Client: How can a nanobody grip a protein surface that mixes greasy and aromatic side chains with charged ones? My target is a GIY-YIG domain-containing protein from Cafeteria roenbergensis virus.

Target sequence: MNNYNLYLLTHTIHNRTYLGITNNLQRRIRQHNCEIKGGARYTSSFLLGGNWEYHFIKGKLTKSQALSYERTIKNMRRKGKGKTPVERRMYLIYKVCINLND

Starting nanobody: QVQLQESGGGLVQAGGSLRLSCAASGRTSSIYIIGWFRQAPGTEREFVAAIFRSGGTAYYADSVKGRFTISIDKAKNTVYLQMNSLKPEDTAVYYCAALASRRGPNANSYWGQGTQVTVSS

The predicted pose of the binder on its target:
């Protein structure tokens, strides 16, 4: 079953990112924005002002693929390149994920 | 939505130079990162270089740093890879690859067809 997504969130006000996976993009963004329960501790700490938004989504993954990509990119967080948190995460996604999914 | 076409590959002697081009067409303003990967026979495809479309900052694999230069011409929507001091180990098919920033469940990675680079000793 290939209904999982790897995604990167950005915040509309804060210079912050969050990397995660989900099989339900609409429910997950509502959770991150505290519209319903079940969000992550990190994203819930930005409750005042602005919203989390999807910046990047790579869909059509099995759960195993999504977990593997998430783990790999998180383990490489110190190796990101770029001037902003978003650029550093996108560099890692590009270097690792794009090559594996062709 | 985005099409990538590589050109500039060929046969060159060790120590020589080649310049690869990657022409992007379609919704090119959505491209966030574009760059190059390469694959030699019997090996996994490996990262070579990338550039952010917005800032123009370039990043390289250790094996090519100092020899290869990636650049982008936004007006022409074309990415270049200048390859100097080529070695037989650089022999591979070179692929242009881009990630587009967009919302929705069908995230977009785009690949060209590849261009062969052969470096003879």
């Amino acid at each position: 079953m290939n209904n999982y997504n790897l995604y990167l969130l950005t915040h509309t006000i804060h210079n912050r990112t969050y990397l995660g996976i989900t099989n339900n993009l609409q429910r997950r963004i509502r959770q991150h924005n505290c519209e319903i329960k079940g969000g992550a501790r990190y994203t819930s700490s930005f409750l005042l002002g602005g919203n989390w938004e999807y910046h990047f989504i790579k869909g059509k993954l099995t759960k195993s693929q999504a977990l593997s990509y998430e783990r790999t990119i998180k383990n490489m967080r110190r190796k990101g390149k770029g001037k902003t948190p978003v650029e550093r995460r996108m560099y890692l996604i590009y270097k690792v994920c794009i090559n594996l999914n062709d | 939505q985005v099409q990538l076409q590589e050109s500039g590959g060929g046969l060159v002697q060790a120590g020589g130079s080649l310049r690869l081009s990657c022409a992007a067409s379609g919704r090119t303003s959505s491209i966030y990162i574009i760059g190059w990967f390469r694959q030699a026979p019997g090996t996994e495809r490996e990262f070579v270089a990338a550039i952010f479309r917005s800032g123009g900052t370039a990043y390289y694999a250790d094996s090519v740093k100092g020899r290869f230069t990636i650049s982008i011409d936004k007006a022409k929507n074309t990415v270049y890879l200048q390859m100097n001091s080529l070695k037989p180990e650089d022999t591979a098919v070179y692929y242009c690859a881009a990630l587009a920033s967009r919302r929705g469940p069908n995230a977009n990675s785009y690949w060209g067809q590849g261009t062969q680079v052969t470096v003879s000793s």

Consultant: It has to cover nonpolar surface without stranding polar groups. All structures and outcomes here are model predictions, not measurements. Numbering runs sequentially along each chain, not by an antibody scheme.

Client: What does Pro105Arg do, in the binder's CDR3?

Consultant: It scores far above the starting design and becomes the running best. Proline grazes several target residues and arginine only Ile57, so direct contact does not explain the gain. The loop may settle differently without proline's ring. Elsewhere some contacts go and others form, including hydrogen bonds from binder Tyr32 to target His55 and binder Thr57 to target Glu87.

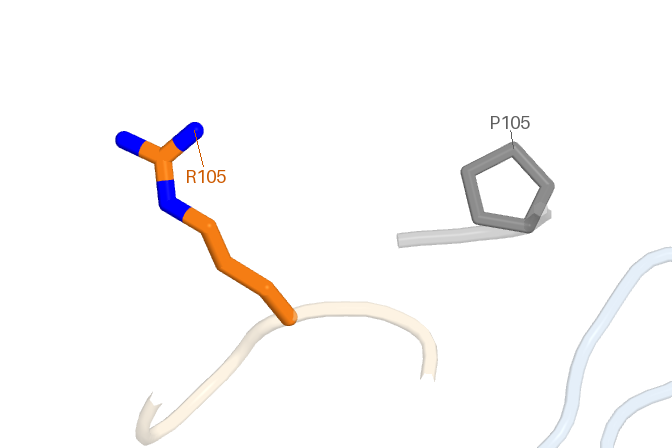
Pro105Arg, with the old binder laid onto the new pose and no target residue near enough to draw; close-ups show old side chains gray, new ones orange and target residues blue. Dashes in these pictures mark polar contacts in a single prediction; the text follows the consensus of the predictions, so the two can differ.

Client: And Tyr32Phe, in CDR1?

Consultant: Computed binding goes down sharply. Tyrosine packs against target His55 and Met90 and hydrogen-bonds to the histidine, while phenylalanine keeps only Met90. A wholly nonpolar side chain may be a poor neighbor for that polar ring.

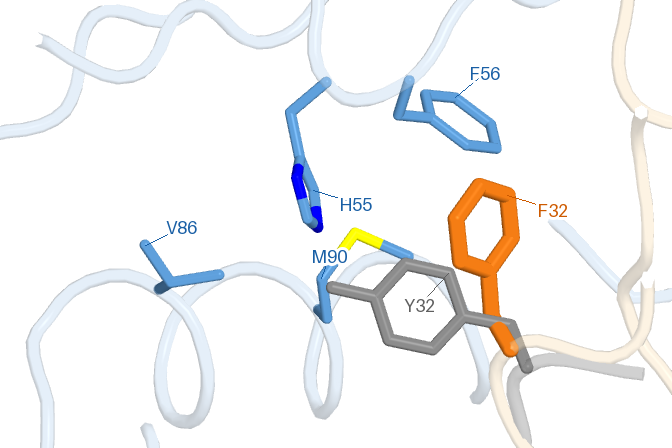
Tyr32Phe with target His55, Phe56, Val86 and Met90.

Client: What about Asn106Asp, in CDR3?

Consultant: The predicted effect is strongly negative. Both residues hydrogen-bond to the backbone of target Gly59, and binder Tyr59 merely trades one hydrogen bond for another. The contacts leave the drop unexplained, though a charge may be costlier to shield from water here than an amide.

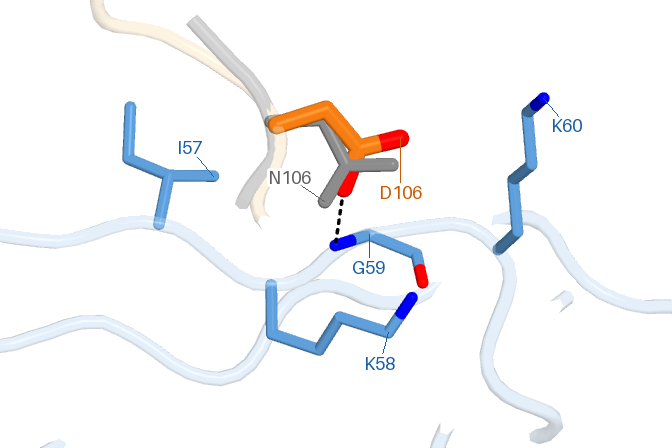
Asn106Asp with target Ile57, Lys58, Gly59 and Lys60.

Client: How does Gly35Asp fare, in CDR1?

Consultant: It scores far below the running best. Glycine's backbone hydrogen-bonds to target Tyr94. Aspartate bonds to target His55 and Tyr94, but in a different pose, suggesting that the original arrangement cannot accommodate it.

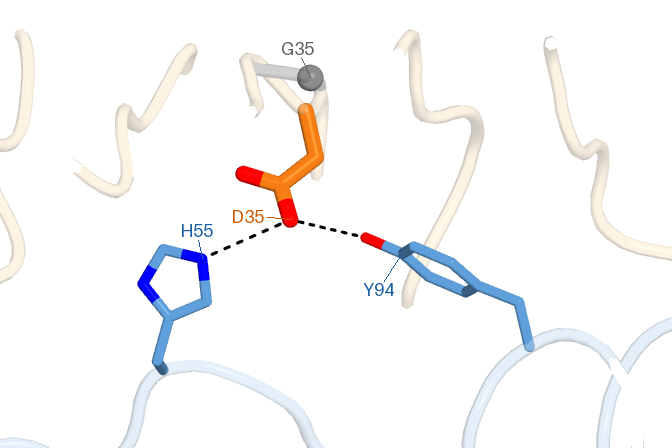
Gly35Asp with target His55 and Tyr94, the old binder laid onto the new pose.

Client: And Ala98Phe, in CDR3?

Consultant: This is expected to reduce affinity greatly. Alanine skims target Ile98, and the much larger ring only skims Ile98 and Tyr94. Other contacts rearrange, with the binder losing its hydrogen bonds from Tyr32 to target His55 and from Thr57 to target Glu87. The bulk probably disturbs the fit.

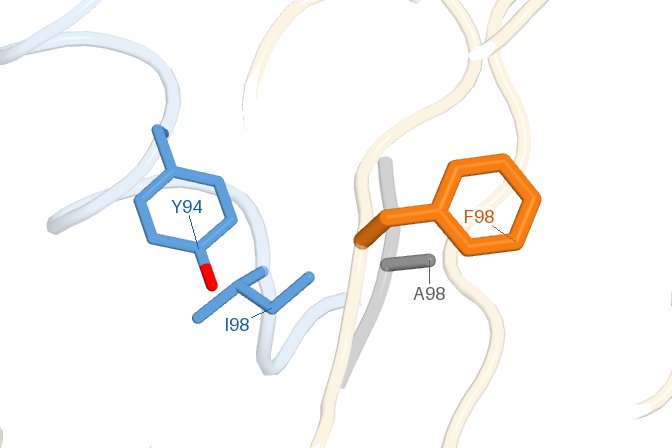
Ala98Phe with target Tyr94 and Ile98.

Client: What happens with Gly35Ile?

Consultant: Computed binding goes down steeply. Where glycine bonds to target Tyr94, isoleucine leaves the model without a reliable binding arrangement. Since aspartate also fares badly, space seems to matter more than polarity.

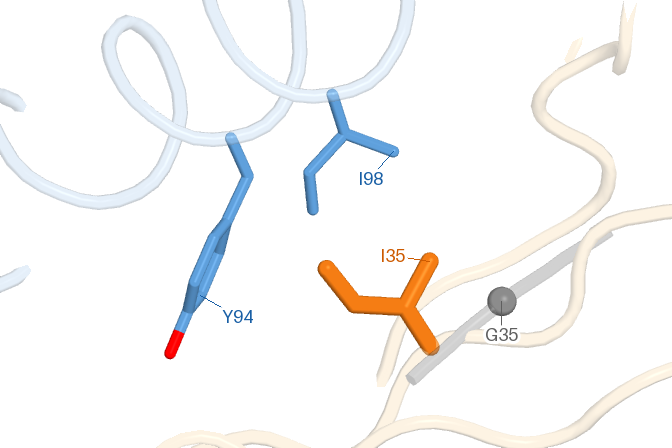
Gly35Ile with target Tyr94 and Ile98.

Client: And Ile33Val, in CDR1?

Consultant: The predicted effect is large and negative. Isoleucine lies against target Met90 and Tyr94, whereas valine, one carbon smaller, reaches only Tyr94. It probably leaves a gap in the nonpolar packing.

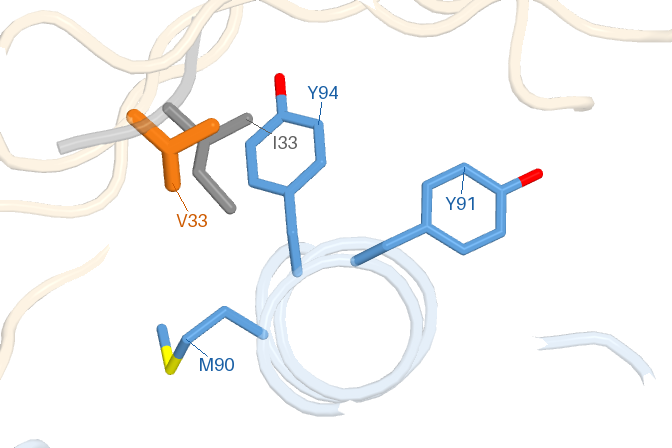
Ile33Val with target Met90, Tyr91 and Tyr94.

Client: What does Ala50Arg do, in CDR2?

Consultant: It scores far below the running best. Alanine's methyl rests on target Tyr94, and with arginine no dependable pose emerges. A long, charged side chain likely cannot fit so close to that ring.

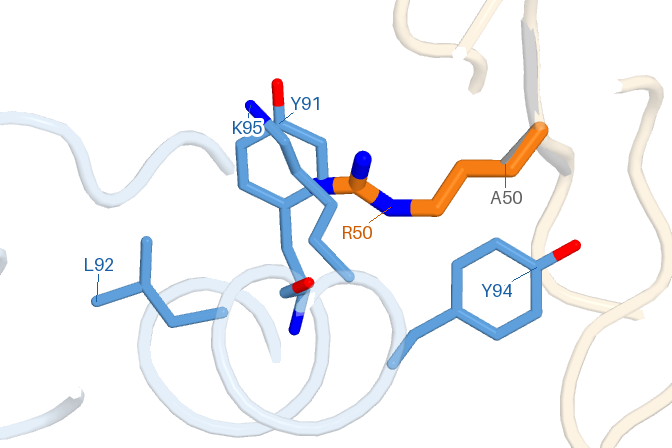
Ala50Arg with target Tyr91, Leu92, Tyr94 and Lys95, the variant laid onto the earlier design's pose.

Client: How about Ser101Ile, in CDR3?

Consultant: Computed binding goes up, and the substitution joins Arg105 in the running best. Serine has no lasting target contact at this stage, while isoleucine packs on target His55. Covering that ring plausibly outweighs the changes elsewhere: binder Thr57 lets go of target Glu87, and binder Phe52 shifts from target Met90 to Tyr91.

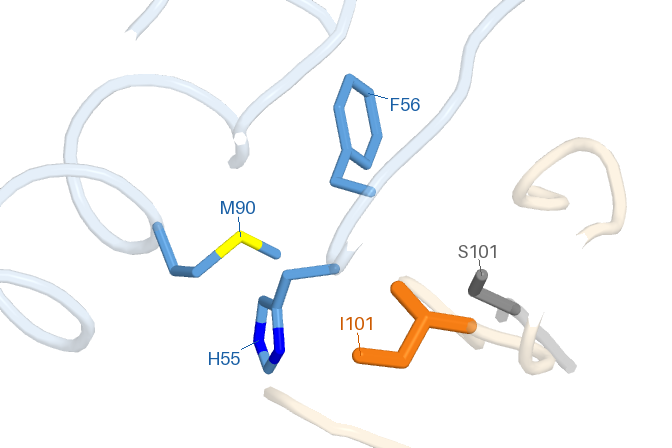
Ser101Ile with target His55, Phe56 and Met90.

Client: And Gly104Met, in the same loop?

Consultant: The predicted effect is about neutral, so glycine stays. Either residue only brushes target Ile57, so the longer chain apparently finds little to cover. Among small shifts elsewhere, binder Ile101 moves from target His55 to Phe56.

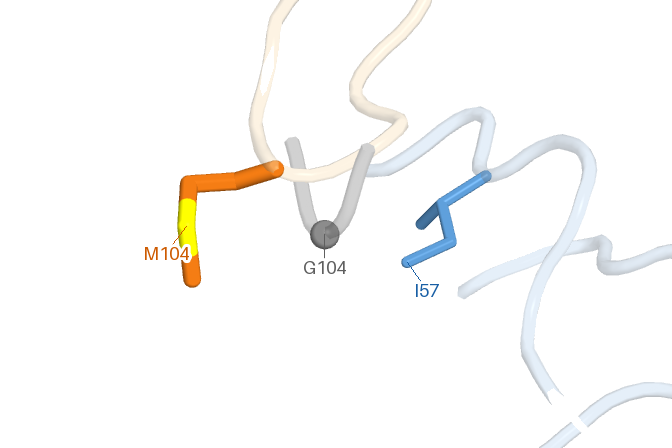
Gly104Met with target Ile57.

Client: What about Ile101Thr?

Consultant: It is expected to reduce affinity. Threonine is branched like isoleucine, but smaller and polar, and packing on target His55 fades to a light touch. Together with serine, this suggests that the position rewards nonpolar reach.

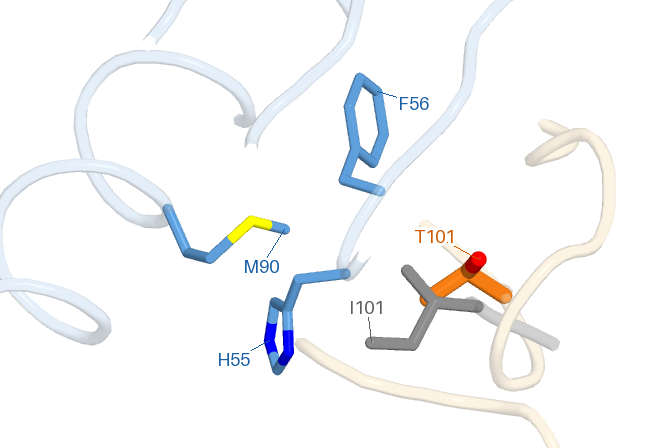
Ile101Thr with target His55, Phe56 and Met90.

Client: And Ser109Leu, in CDR3?

Consultant: That scores below the running best. Both residues pack on target Ile98 and Asn101, and leucine adds a backbone hydrogen bond to the latter. However, binder Ala97 loses its packing on target Ile98, so the extra bulk may displace a useful neighbor.

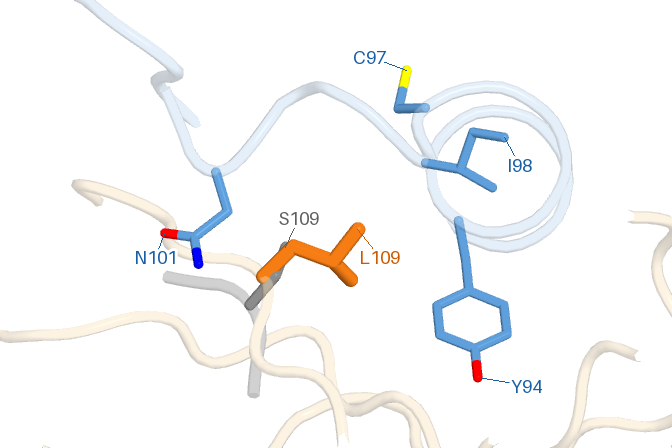
Ser109Leu with target Tyr94, Cys97, Ile98 and Asn101.

Client: How does Tyr32Ile fare?

Consultant: Computed binding goes down a long way. Like phenylalanine, isoleucine keeps target Met90 but gives up both the packing and the hydrogen bond with target His55. A purely hydrocarbon side chain again appears unsuitable.

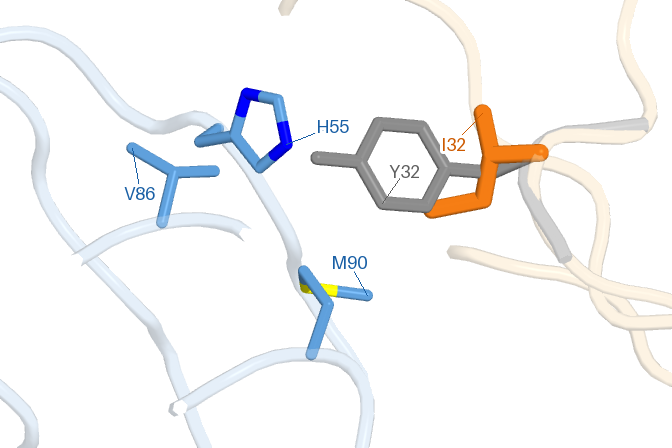
Tyr32Ile with target His55, Val86 and Met90.

Client: What does Tyr59Asp do, in CDR2?

Consultant: It is expected to enhance affinity, and is carried forward with Arg105 and Ile101. Tyrosine packs on target Lys81, Gly82 and Tyr91 and hydrogen-bonds to the Gly82 backbone. Aspartate gives up Gly82, keeps the other two and forms a salt bridge with target Lys95. Negative charge plausibly suits these lysines. Added packing may also help, as binder Ile33 and Ala50 now meet target Tyr91, and binder Phe52 regains target Met90.

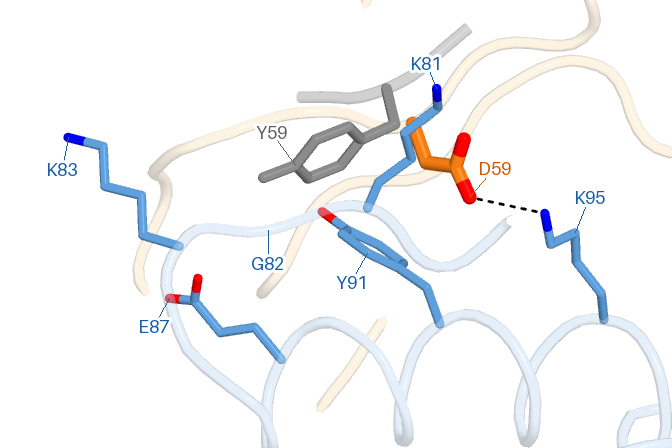
Tyr59Asp with target Lys81, Gly82, Lys83, Glu87, Tyr91 and Lys95.

Client: And Tyr32Ser?

Consultant: It scores about level with the running best, which keeps tyrosine. Serine loses target His55 and scarcely reaches target Met90, so the histidine hydrogen bond is not indispensable here. Perhaps a hydroxyl-bearing residue is tolerated where a nonpolar one is not. The contacts do not settle this, and the background differs from the other trials at this position.

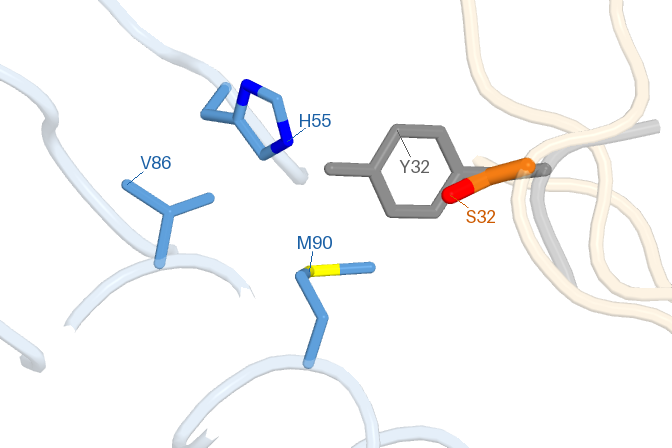
Tyr32Ser with target His55, Val86 and Met90.

Client: What about Gly35Tyr?

Consultant: The predicted effect is heavily negative, and no trustworthy pose results. Acidic, aliphatic and aromatic replacements all fare badly, probably because glycine lets the backbone approach target Tyr94 closely enough to hydrogen-bond.

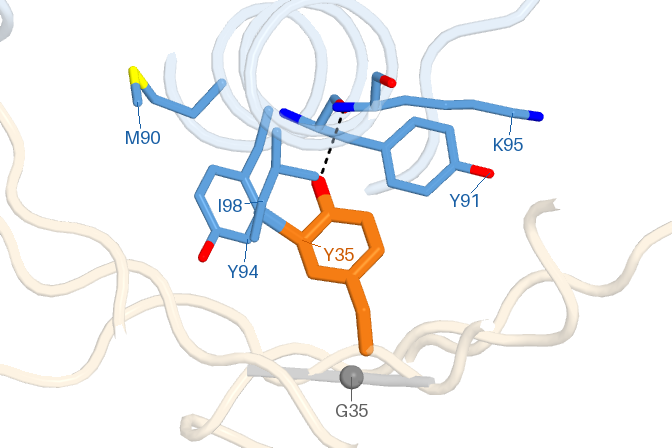
Gly35Tyr with target Met90, Tyr91, Tyr94, Lys95 and Ile98.

Client: And Ile33Leu?

Consultant: Computed binding is essentially unchanged, so isoleucine stays. Leucine covers the same target residues, Met90, Tyr91 and Tyr94, although binder Phe52 and Asn106 each lose a contact. Given the valine result, size seems to count more than branching.

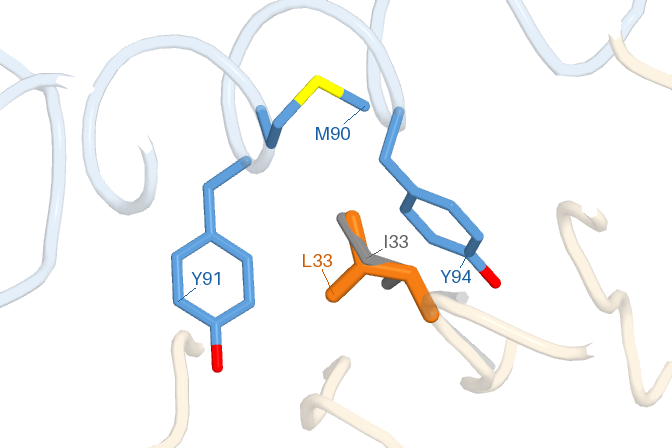
Ile33Leu with target Met90, Tyr91 and Tyr94.

Client: Which design comes out best overall?

Consultant: The one carrying Pro105Arg, Ser101Ile and Tyr59Asp. It scores far above the start, with a confidently predicted interface.

Final nanobody: QVQLQESGGGLVQAGGSLRLSCAASGRTSSIYIIGWFRQAPGTEREFVAAIFRSGGTADYADSVKGRFTISIDKAKNTVYLQMNSLKPEDTAVYYCAALAIRRGRNANSYWGQGTQVTVSS

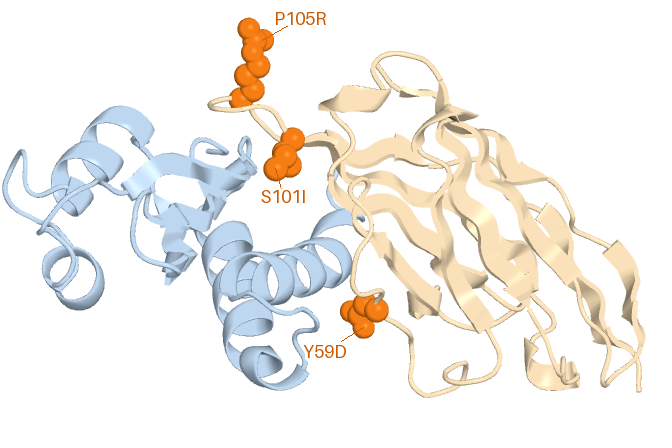
The whole final complex, with the target pale blue, the binder pale orange and side chains that differ from the start as orange spheres.

Client: So what does this target want from a binder?

Consultant: The predictions favor close, largely nonpolar packing over the target helix bearing Met90, Tyr91, Tyr94 and Ile98. On the binder, that means glycine at 35, a small residue like Ala50, and isoleucine or leucine at 33. Binder Phe37, Phe47, Phe52, Leu99 and Trp111 also cover this helix, though no trial varies them.

Along the neighboring target strand and loop, they favor binder Ile101 against target His55, tyrosine or serine at binder position 32, and neutral binder Asn106 beside target Gly59. Binder Ala107 pairs backbones with target Ile57. Acidic binder Asp59 suits target Lys95, and binder position 105 prefers arginine to proline, apparently indirectly.

In the binder, the predictions argue against any side chain at 35, added bulk at 50, 98 or 109, smaller residues at 33 or 101, purely nonpolar ones at 32, and negative charge at 106.